Scientist: The target is a DUF4163 domain-containing protein from Tenacibaculum.

Target sequence: MNKKIIVTLLLSFFFVLKPFSQEKKIEEMYQKCLYNSLHDKGEKLKRINKEFENYLIKEKILKDSSGSSYKKFLNTLHTSKGKVMKFSFTYPYLDSMHGIENGKPIFFKLDSTCVKEIVLNDDFTKHLEKLESLMPKEKTNDLSLVFKNMDTVFSAEDFELDYYKQKFFILLCAYNELVFFEVEDIIKELKNH

Starting minibinder: MSSFFFFIVESAKELVDELDDDDDDDDNPYIRFIRRYLDAIDDDDLDDDEKIYDIMNLIIHIF

Folding the sequences together gives this model.
């Protein structure tokens, strides 16, 4: 067997593997950091997120757990044509999240060690810019514009990741709160603490 | 009333307190992003829609 052919095949194999491994590192690093920072290493958080996904599937809001299902719903949500979508969720997502760390507001507790690894990652600045692009240019409380930008910026493959599924759940609950409550009442509560 | 936004703001405050105790990280861009939006929420000159906009930025960047 020709040594040049063997070296060429080995270099091609190494070249193919390198770009593939870099594409999802920051989102997975963040979610792993979040899990490892919780007392139960994310057991409750993983369970709550899976239960809420299954609830949304049962309610026919999501077709299934695939990333394509999330993209389809994002498209539906931002193309309601002036009709506000209201969700009377019977799954207590926020209350369940409060239970993870015994009622403390710490489901975003991040250990400083793994945070340092995230902020030193070469892709961190690009990741922040991508997240910034989700916000509308004009200041607004219309979350349908955020969902429109999520649909444009993220792929179905992105929504295979727990990181983006969780972000979707949190944003959906925030959207729903703004549908049911007056902004003035929300801000008054924030100020009284 | 469900206080989802209150939970978000309190979570962000706890996160900043946890990370800011390490004085060796004064150039942490993640802390700088979080503080920018928290400071705006406490600004009494901003209207309520502007404050909600900044809380949405916290949600997007933290979670």
């Amino acid at each position: 067997m020709n040594k040049k052919i063997i070296v060429t095949l080995l270099l091609s194999f190494f070249f193919v593997l390198k770009p593939f491994s870099q594409e999802k590192k920051i989102e997975e690093m963040y979610q792993k950091c979040l899990y490892n920072s919780l007392h139960d290493k994310g057991e409750k958080l993983k369970r709550i997120n899976k239960e809420f996904e299954n609830y949304l599937i049962k309610e026919k809001i999501l077709k299934d757990s695939s990333g394509s299902s999330y993209k389809k719903f994002l498209n539906t949500l931002h193309t309601s044509k002036g009709k506000v979508m209201k969700f009377s969720f019977t799954y207590p997502y926020l209350d369940s999240m409060h239970g993870i760390e015994n009622g403390k507001p710490i489901f975003f507790k991040l250990d400083s060690t793994c945070v340092k690894e995230i902020v030193l990652n070469d892709d961190f600045t690009k990741h922040l810019e991508k997240l910034e692009s989700l916000m509308p240019k004009e200041k607004t409380n219309d979350l349908s514009l955020v969902f429109k930008n999520m649909d444009t910026v993220f792929s179905a493959e992105d929504f295979e990741l727990d990181y983006y599924k969780q972000k979707f759940f949190i944003l959906l609950c925030a959207y729903n709160e703004l549908v049911f409550f007056e902004v003035e009442d929300i801000i008054k509560e924030l100020k009284n603490h | 009333m469900s206080s989802f936004f209150f939970f978000i703001v309190e979570s962000a405050k706890e996160l900043v307190d946890e990370l800011d105790d390490d004085d060796d990280d004064d150039d942490n861009p993640y802390i700088r992003f979080i503080r920018r939006y928290l400071d705006a929420i406490d600004d009494d000159d901003l209207d309520d829609d502007e404050k909600i906009y900044d809380i949405m930025n916290l949600i997007i960047h933290i979670f």

Colleague: All the structures and binding outcomes we discuss are computed, and none is measured.

Scientist: The first candidate is F5->L/L15->I, in the binder's first helix. F5 rests against the target's A174, E177, L178 and I186, and L15 against its L110. What happens?

Colleague: It is predicted to bind more weakly, so the starting design remains the incumbent. L5 only grazes the target, and I15 shifts to target F107. Leucine may be too small to cover the ring's patch, though either mutation could be responsible.

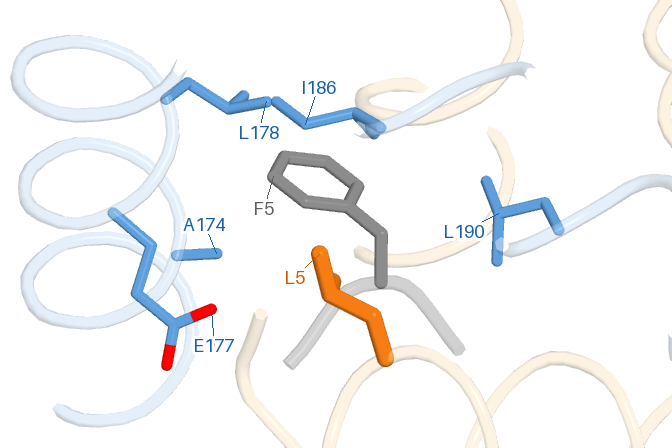
F5->L near target A174, E177, L178 and I186, with the old side chain gray, the new one orange and the target's residues blue. Each close-up shows one of several predicted models, with close polar atoms joined by dashes; only those that persist from model to model count as bonds in the text.

Scientist: What about V9->W/S11->I? In the same helix, V9 touches target L190 and S11 touches target F108.

Colleague: That is expected to hurt. W9 gains no partner beyond L190, while I11 moves to target P105 and F107. The binder's F4, F7 and L19 lose contacts, suggesting that the added bulk displaces the helix.

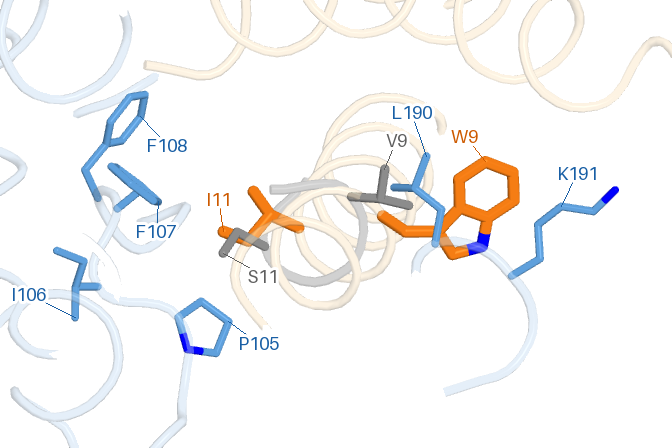
S11->I and V9->W beside target P105, F107, F108 and L190.

Scientist: And S11->G/D22->E? S11 lies against target F108, and D22, in a binder loop, forms a salt bridge with target K116.

Colleague: Predicted affinity is lower. G11 hardly reaches the target, and E22 has no lasting contact. The lost bridge may matter, as may glycine's tendency to loosen helices.

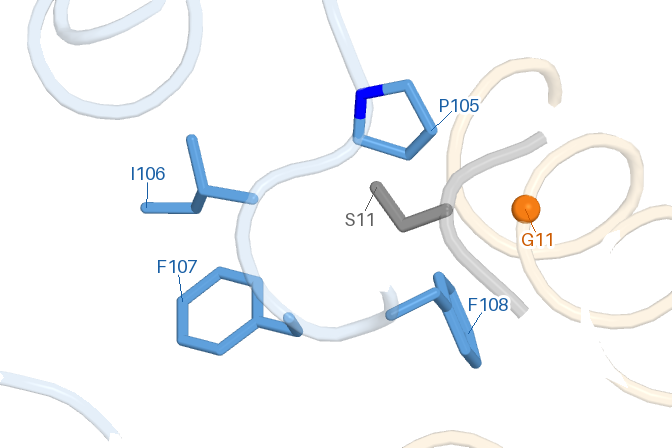
S11->G beside target P105, F107 and F108.

Scientist: Take F5->N/N57->L. F5 covers the patch around target A174 and L178, and N57, in the binder's third helix, touches target M135.

Colleague: The pair is computed to be unfavorable. The binder's placement is too uncertain to describe new contacts. Small, polar asparagine plausibly suits F5's greasy patch poorly, but that is conjecture.

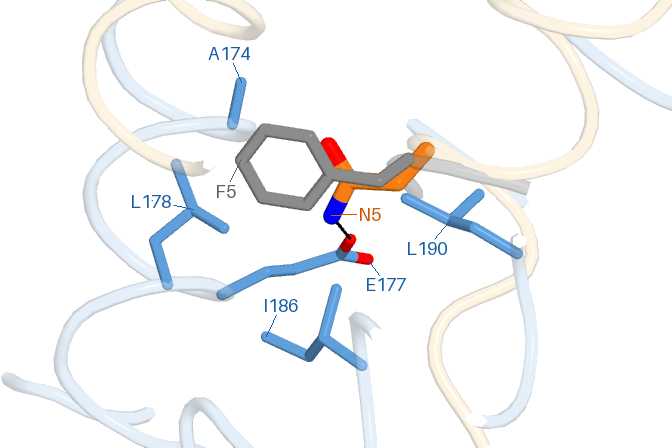
F5->N with target A174, E177, L178 and I186.

Scientist: How about M56->F/H61->L, in the third helix? M56 contacts the target's M135, L143 and A174, and H61 its L131 and E132.

Colleague: This candidate is predicted to bind more tightly and becomes the incumbent. F56 keeps methionine's partners and adds target L171, Y175 and L178, while L61 retains only L131. The ring probably fills this hydrophobic pocket better, although the mutations arrive together and neither can take sole credit.

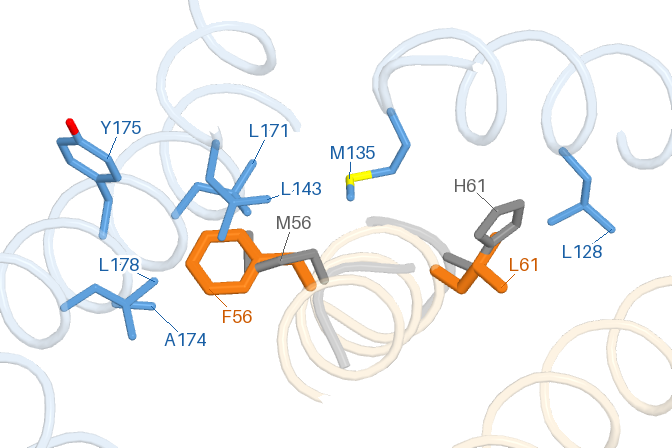
M56->F and H61->L among target M135, L143, L171, Y175 and L178.

Scientist: Then E10->Y/N28->W? E10 in the first helix just brushes target P105, and N28 in a loop brushes target V119.

Colleague: Predicted affinity is much lower. Y10 lies against target H193 and hydrogen-bonds to its backbone, and W28 settles on V119. The binder's E14 and I59 lose contacts, but that does not clearly explain so large a drop.

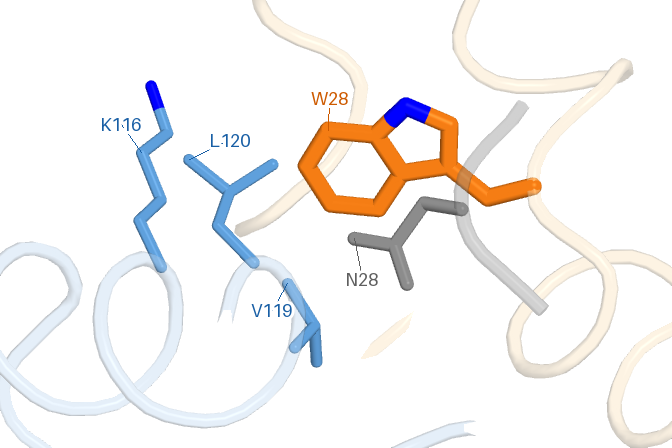
N28->W near target K116, V119 and L120.

Scientist: Consider F5->Y/F63->E. F5 touches target A174, E177 and I186. F63, at the binder's end, touches target F107 and I170 and makes a backbone hydrogen bond to Q166.

Colleague: It is expected to hurt. Y5 hydrogen-bonds to the backbone of A174, and E63 stays against F107 and I170 but loses the Q166 bond. Both put polar groups against largely nonpolar surfaces, where shedding water is probably costly.

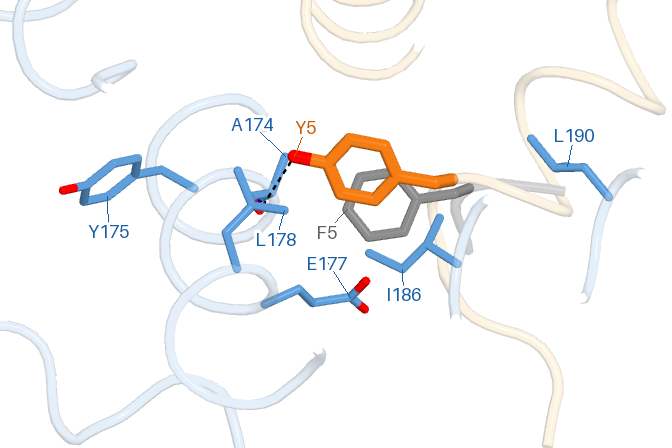
F5->Y beside target A174, L178 and I186.

Scientist: What of F5->H/F56->I? F5 sits against target A174, E177 and I186, and F56 occupies the pocket lined by target L171, Y175 and L178.

Colleague: That candidate is predicted to bind far more weakly. H5 hydrogen-bonds to E177 but leaves A174, and I56 reaches only target M135 and L143. Short, branched isoleucine likely leaves the pocket underfilled, and histidine is a more polar ring than the one it replaces.

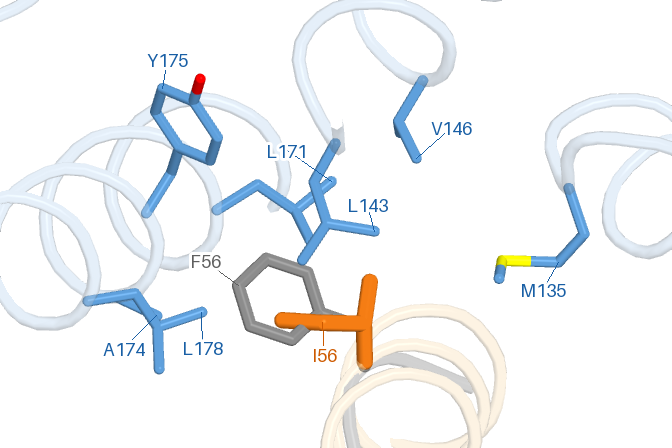
F56->I among target M135, L143, L171, Y175 and L178.

Scientist: And E18->P/K51->N? E18 in the first helix grazes target F108 and L110. K51 in the third lies along target I187, near the like charge of K191.

Colleague: These are computed to be strongly unfavorable. Neither new residue holds a contact, and the binder's F5 and F6 lose some of theirs. Proline may disrupt the helix, while asparagine removes the charge repulsion but also lysine's long nonpolar stem.

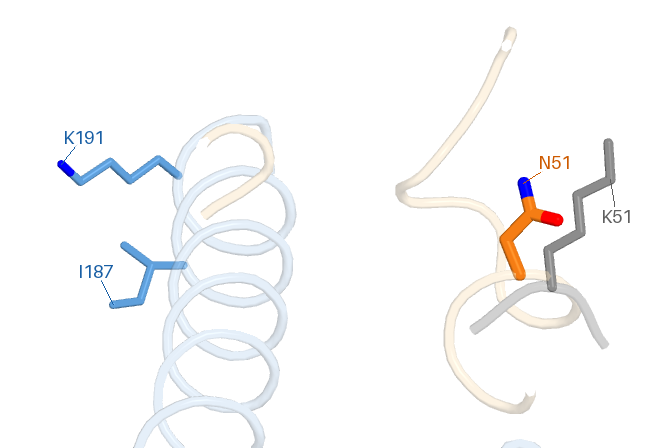
K51->N near target I187 and K191.

Scientist: Suppose D48->E/K51->R, in the third helix. D48 touches target E184 and I187, and K51 touches I187 close to target K191.

Colleague: Predicted affinity is lower. E48 trades I187 for target V183 and sits near the negative E184, while R51 keeps I187 and still faces K191. The pair seems to add one repulsion without relieving the other.

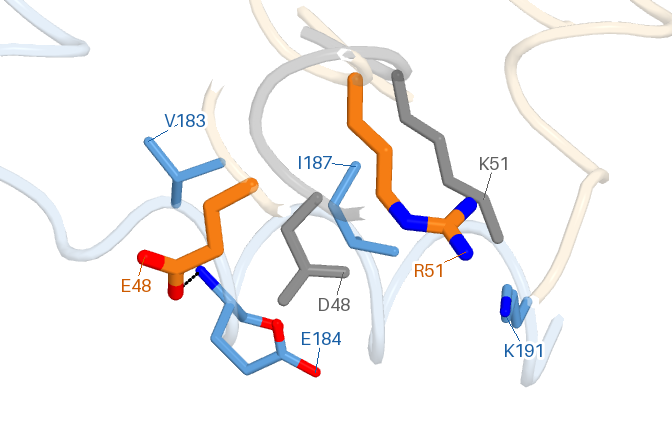
D48->E and K51->R with target V183, E184, I187 and K191.

Scientist: What about F7->L/E18->D, in the first helix? F7 contacts target H98, P105 and I106, and E18 skims target F108 and L110.

Colleague: They are expected to help, and both pass into the new incumbent. L7 keeps only H98, and D18 lightly touches target S112 and K116. Elsewhere, the binder's L15, L19 and F63 gain target V115, K116 and F108, respectively. Smaller side chains may let the helix settle better, but the direct contacts do not explain the gain.

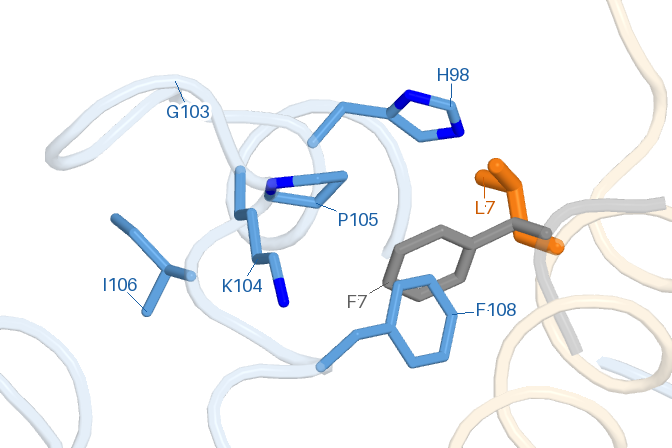
F7->L beside target H98, P105 and I106.

Scientist: Next is Y30->L/Y53->H. The binder's Y30, in its second helix, touches target V119, F124 and L128, and Y53, in the third, touches target P136.

Colleague: This one is predicted to bind more weakly. L30 retains only F124. H53 contacts target M135 and K139 and hydrogen-bonds to the P136 backbone. Losing tyrosine's broad coverage at position 30 may outweigh anything histidine adds.

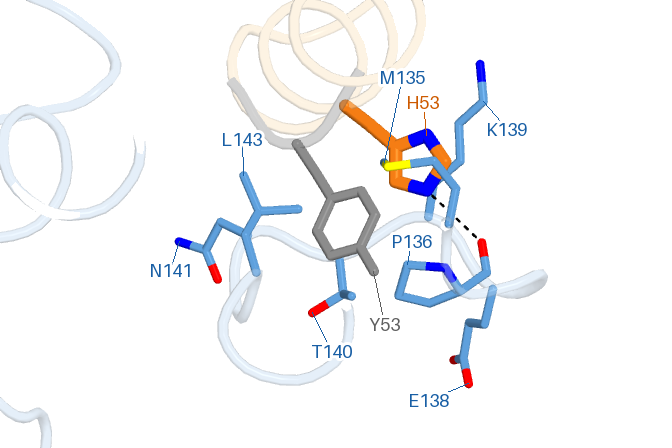
Y53->H near target M135, P136 and K139.

Scientist: How does D44->N/F63->I fare? D44, in a binder loop, is marginally in touch with target K191, and the terminal F63 rests on target F108.

Colleague: It is computed to be unfavorable. N44 has no persistent partner, though I63 reaches target F107, F108 and I170 and makes a backbone hydrogen bond to K167. Those gains do not explain the result, but removing a negative charge near K191 might contribute.

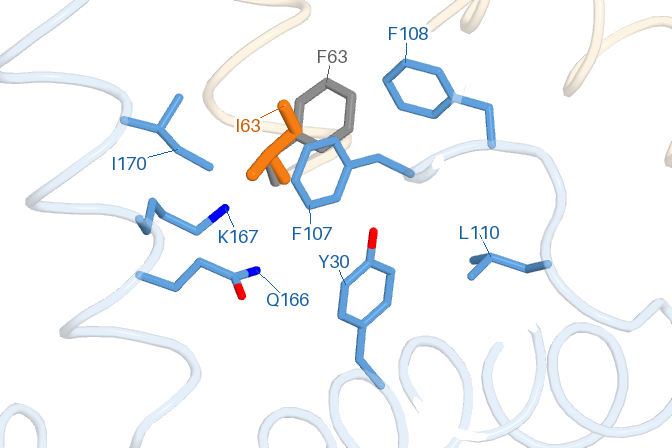
F63->I among target F107, F108, K167 and I170.

Scientist: And L15->F/Y53->Q? L15 in the first helix meets target L110 and V115, and Y53 in the third meets target P136.

Colleague: Predicted affinity is higher, making this the incumbent. F15 keeps the same partners, perhaps covering them more fully. Q53 touches P136 and L143 and hydrogen-bonds to the target backbone at E138 and T140. A flexible amide seems suited to that loop, though its share of the gain is unknown.

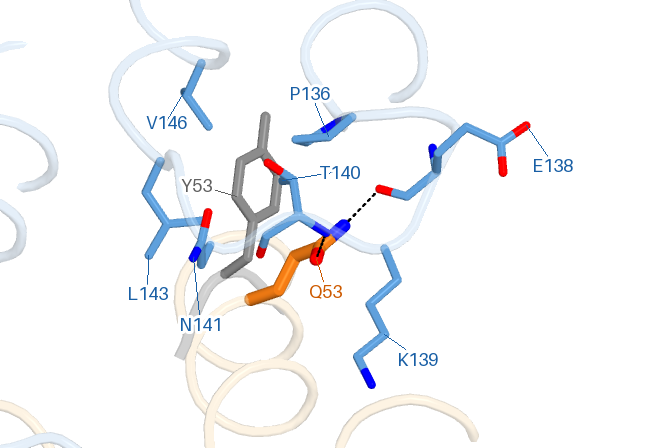
Y53->Q with target P136, E138, T140 and L143.

Scientist: What about D22->E/I52->K? D22 bridges to target K116, and I52, in the third helix, nestles among target L143, L178, V183, I186 and I187.

Colleague: It is expected to hurt badly. E22 keeps the bridge this time. K52 hydrogen-bonds to the L178 backbone but retains only V183 as a packing partner. A charge in that hydrophobic cluster is the likelier cause, although D22->E also appears in an earlier losing pair.

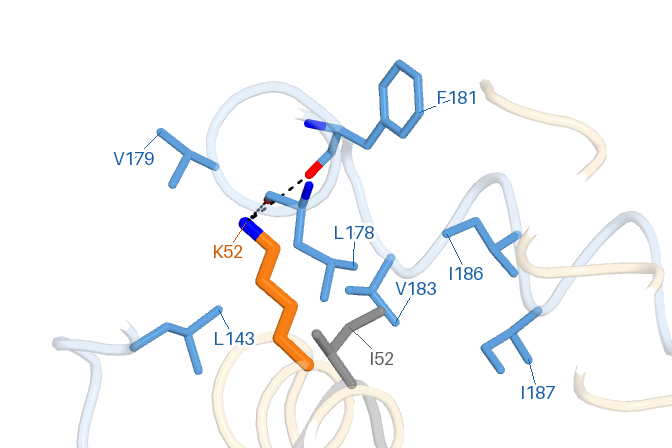
I52->K among target L143, L178, V183, I186 and I187.

Scientist: Take N28->V/Y37->M. N28 in the loop grazes target V119, and Y37 in the second helix lies on target M135.

Colleague: The candidate is predicted to bind more weakly. V28 makes no sustained contact, and M37 still meets M135. The contacts say little here, though asparagine just before a helix often stabilizes its start.

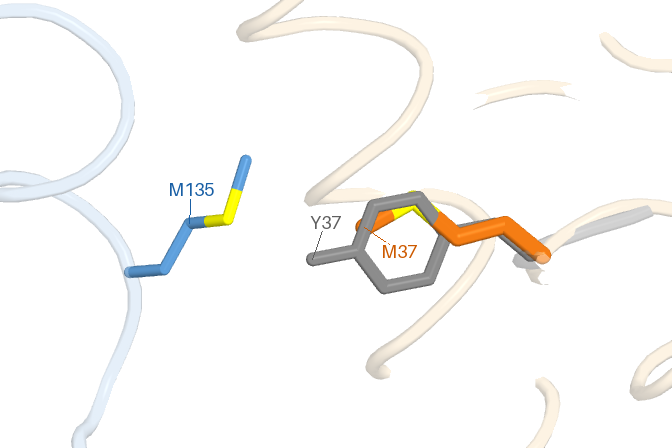
Y37->M beside target M135.

Scientist: Then L19->F/P29->V? L19 in the first helix touches target V115 and K116, and P29, opening the second, touches target L128.

Colleague: That is computed to be very unfavorable. F19 keeps its partners and V29 adds target F124, but the binder's F4, Y30 and I59 lose contacts. Extra bulk or the loss of proline's rigidity may shift the helices.

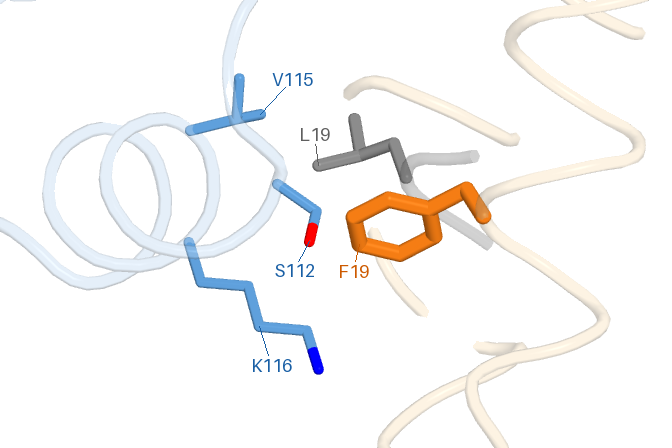
L19->F near target S112, V115 and K116.

Scientist: And E10->N/F15->Y, in the first helix? E10 has no regular partner, and F15 covers target L110 and V115.

Colleague: Predicted affinity is far lower. N10 only brushes target H193, and Y15 leaves both partners for target F108. The added hydroxyl may be unwelcome on that nonpolar patch. However, both replacements of E10 come with large predicted losses, so it could matter too.

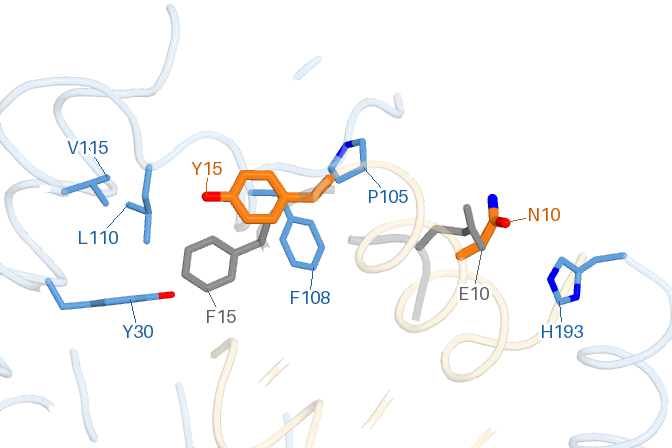
F15->Y and E10->N with target F108, L110, V115 and H193.

Scientist: Which design is best overall?

Colleague: The incumbent carrying F7->L/L15->F/E18->D/Y53->Q/M56->F/H61->L. It is predicted to bind far more tightly than the start, and its modelled interface is confident.

Final sequence: MSSFFFLIVESAKEFVDDLDDDDDDDDNPYIRFIRRYLDAIDDDDLDDDEKIQDIFNLIILIF

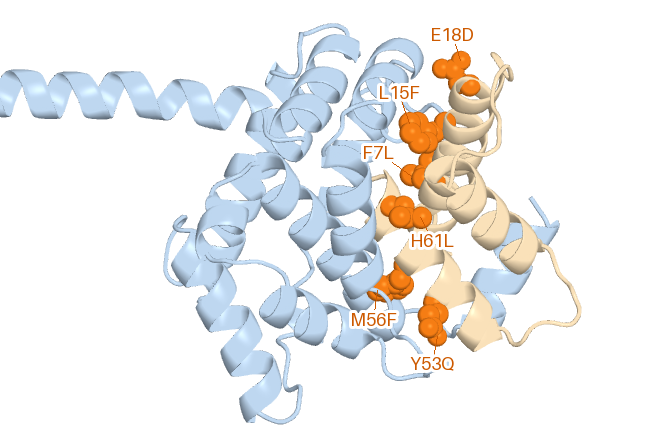
The final complex, with the target pale blue, the binder pale orange and the side chains that differ from the start as orange spheres.

Scientist: So what does this target want from a binder?

Colleague: The predictions favor well-fitted hydrophobic side chains, with the caution that every mutation comes paired. The binder's F4, F5, I52 and F56 cover the target surface around A174, L178 and I186, and I59 and I60 extend that to L171. Phenylalanine is favored at binder positions 5 and 56, and isoleucine at 52. Binder F15 suits target L110 and V115, binder Y30 spans target V119, F124 and L128, and binder F63 lies by target F107 and I170. Leucine at 7 and 61 and aspartate at 18 belong to favored pairs.

Around that core, the predictions favor glutamine at binder position 53 for the target's loop backbone, and aspartates at 22 and 44 facing target K116 and K191. They disfavor polar or charged groups on the hydrophobic patches, smaller side chains at 5, 30 and 56, glycine or proline within the first helix, and added like-charge neighbors. Extra bulk at the edges is also best avoided, since new contacts there repeatedly accompany lower predicted affinity.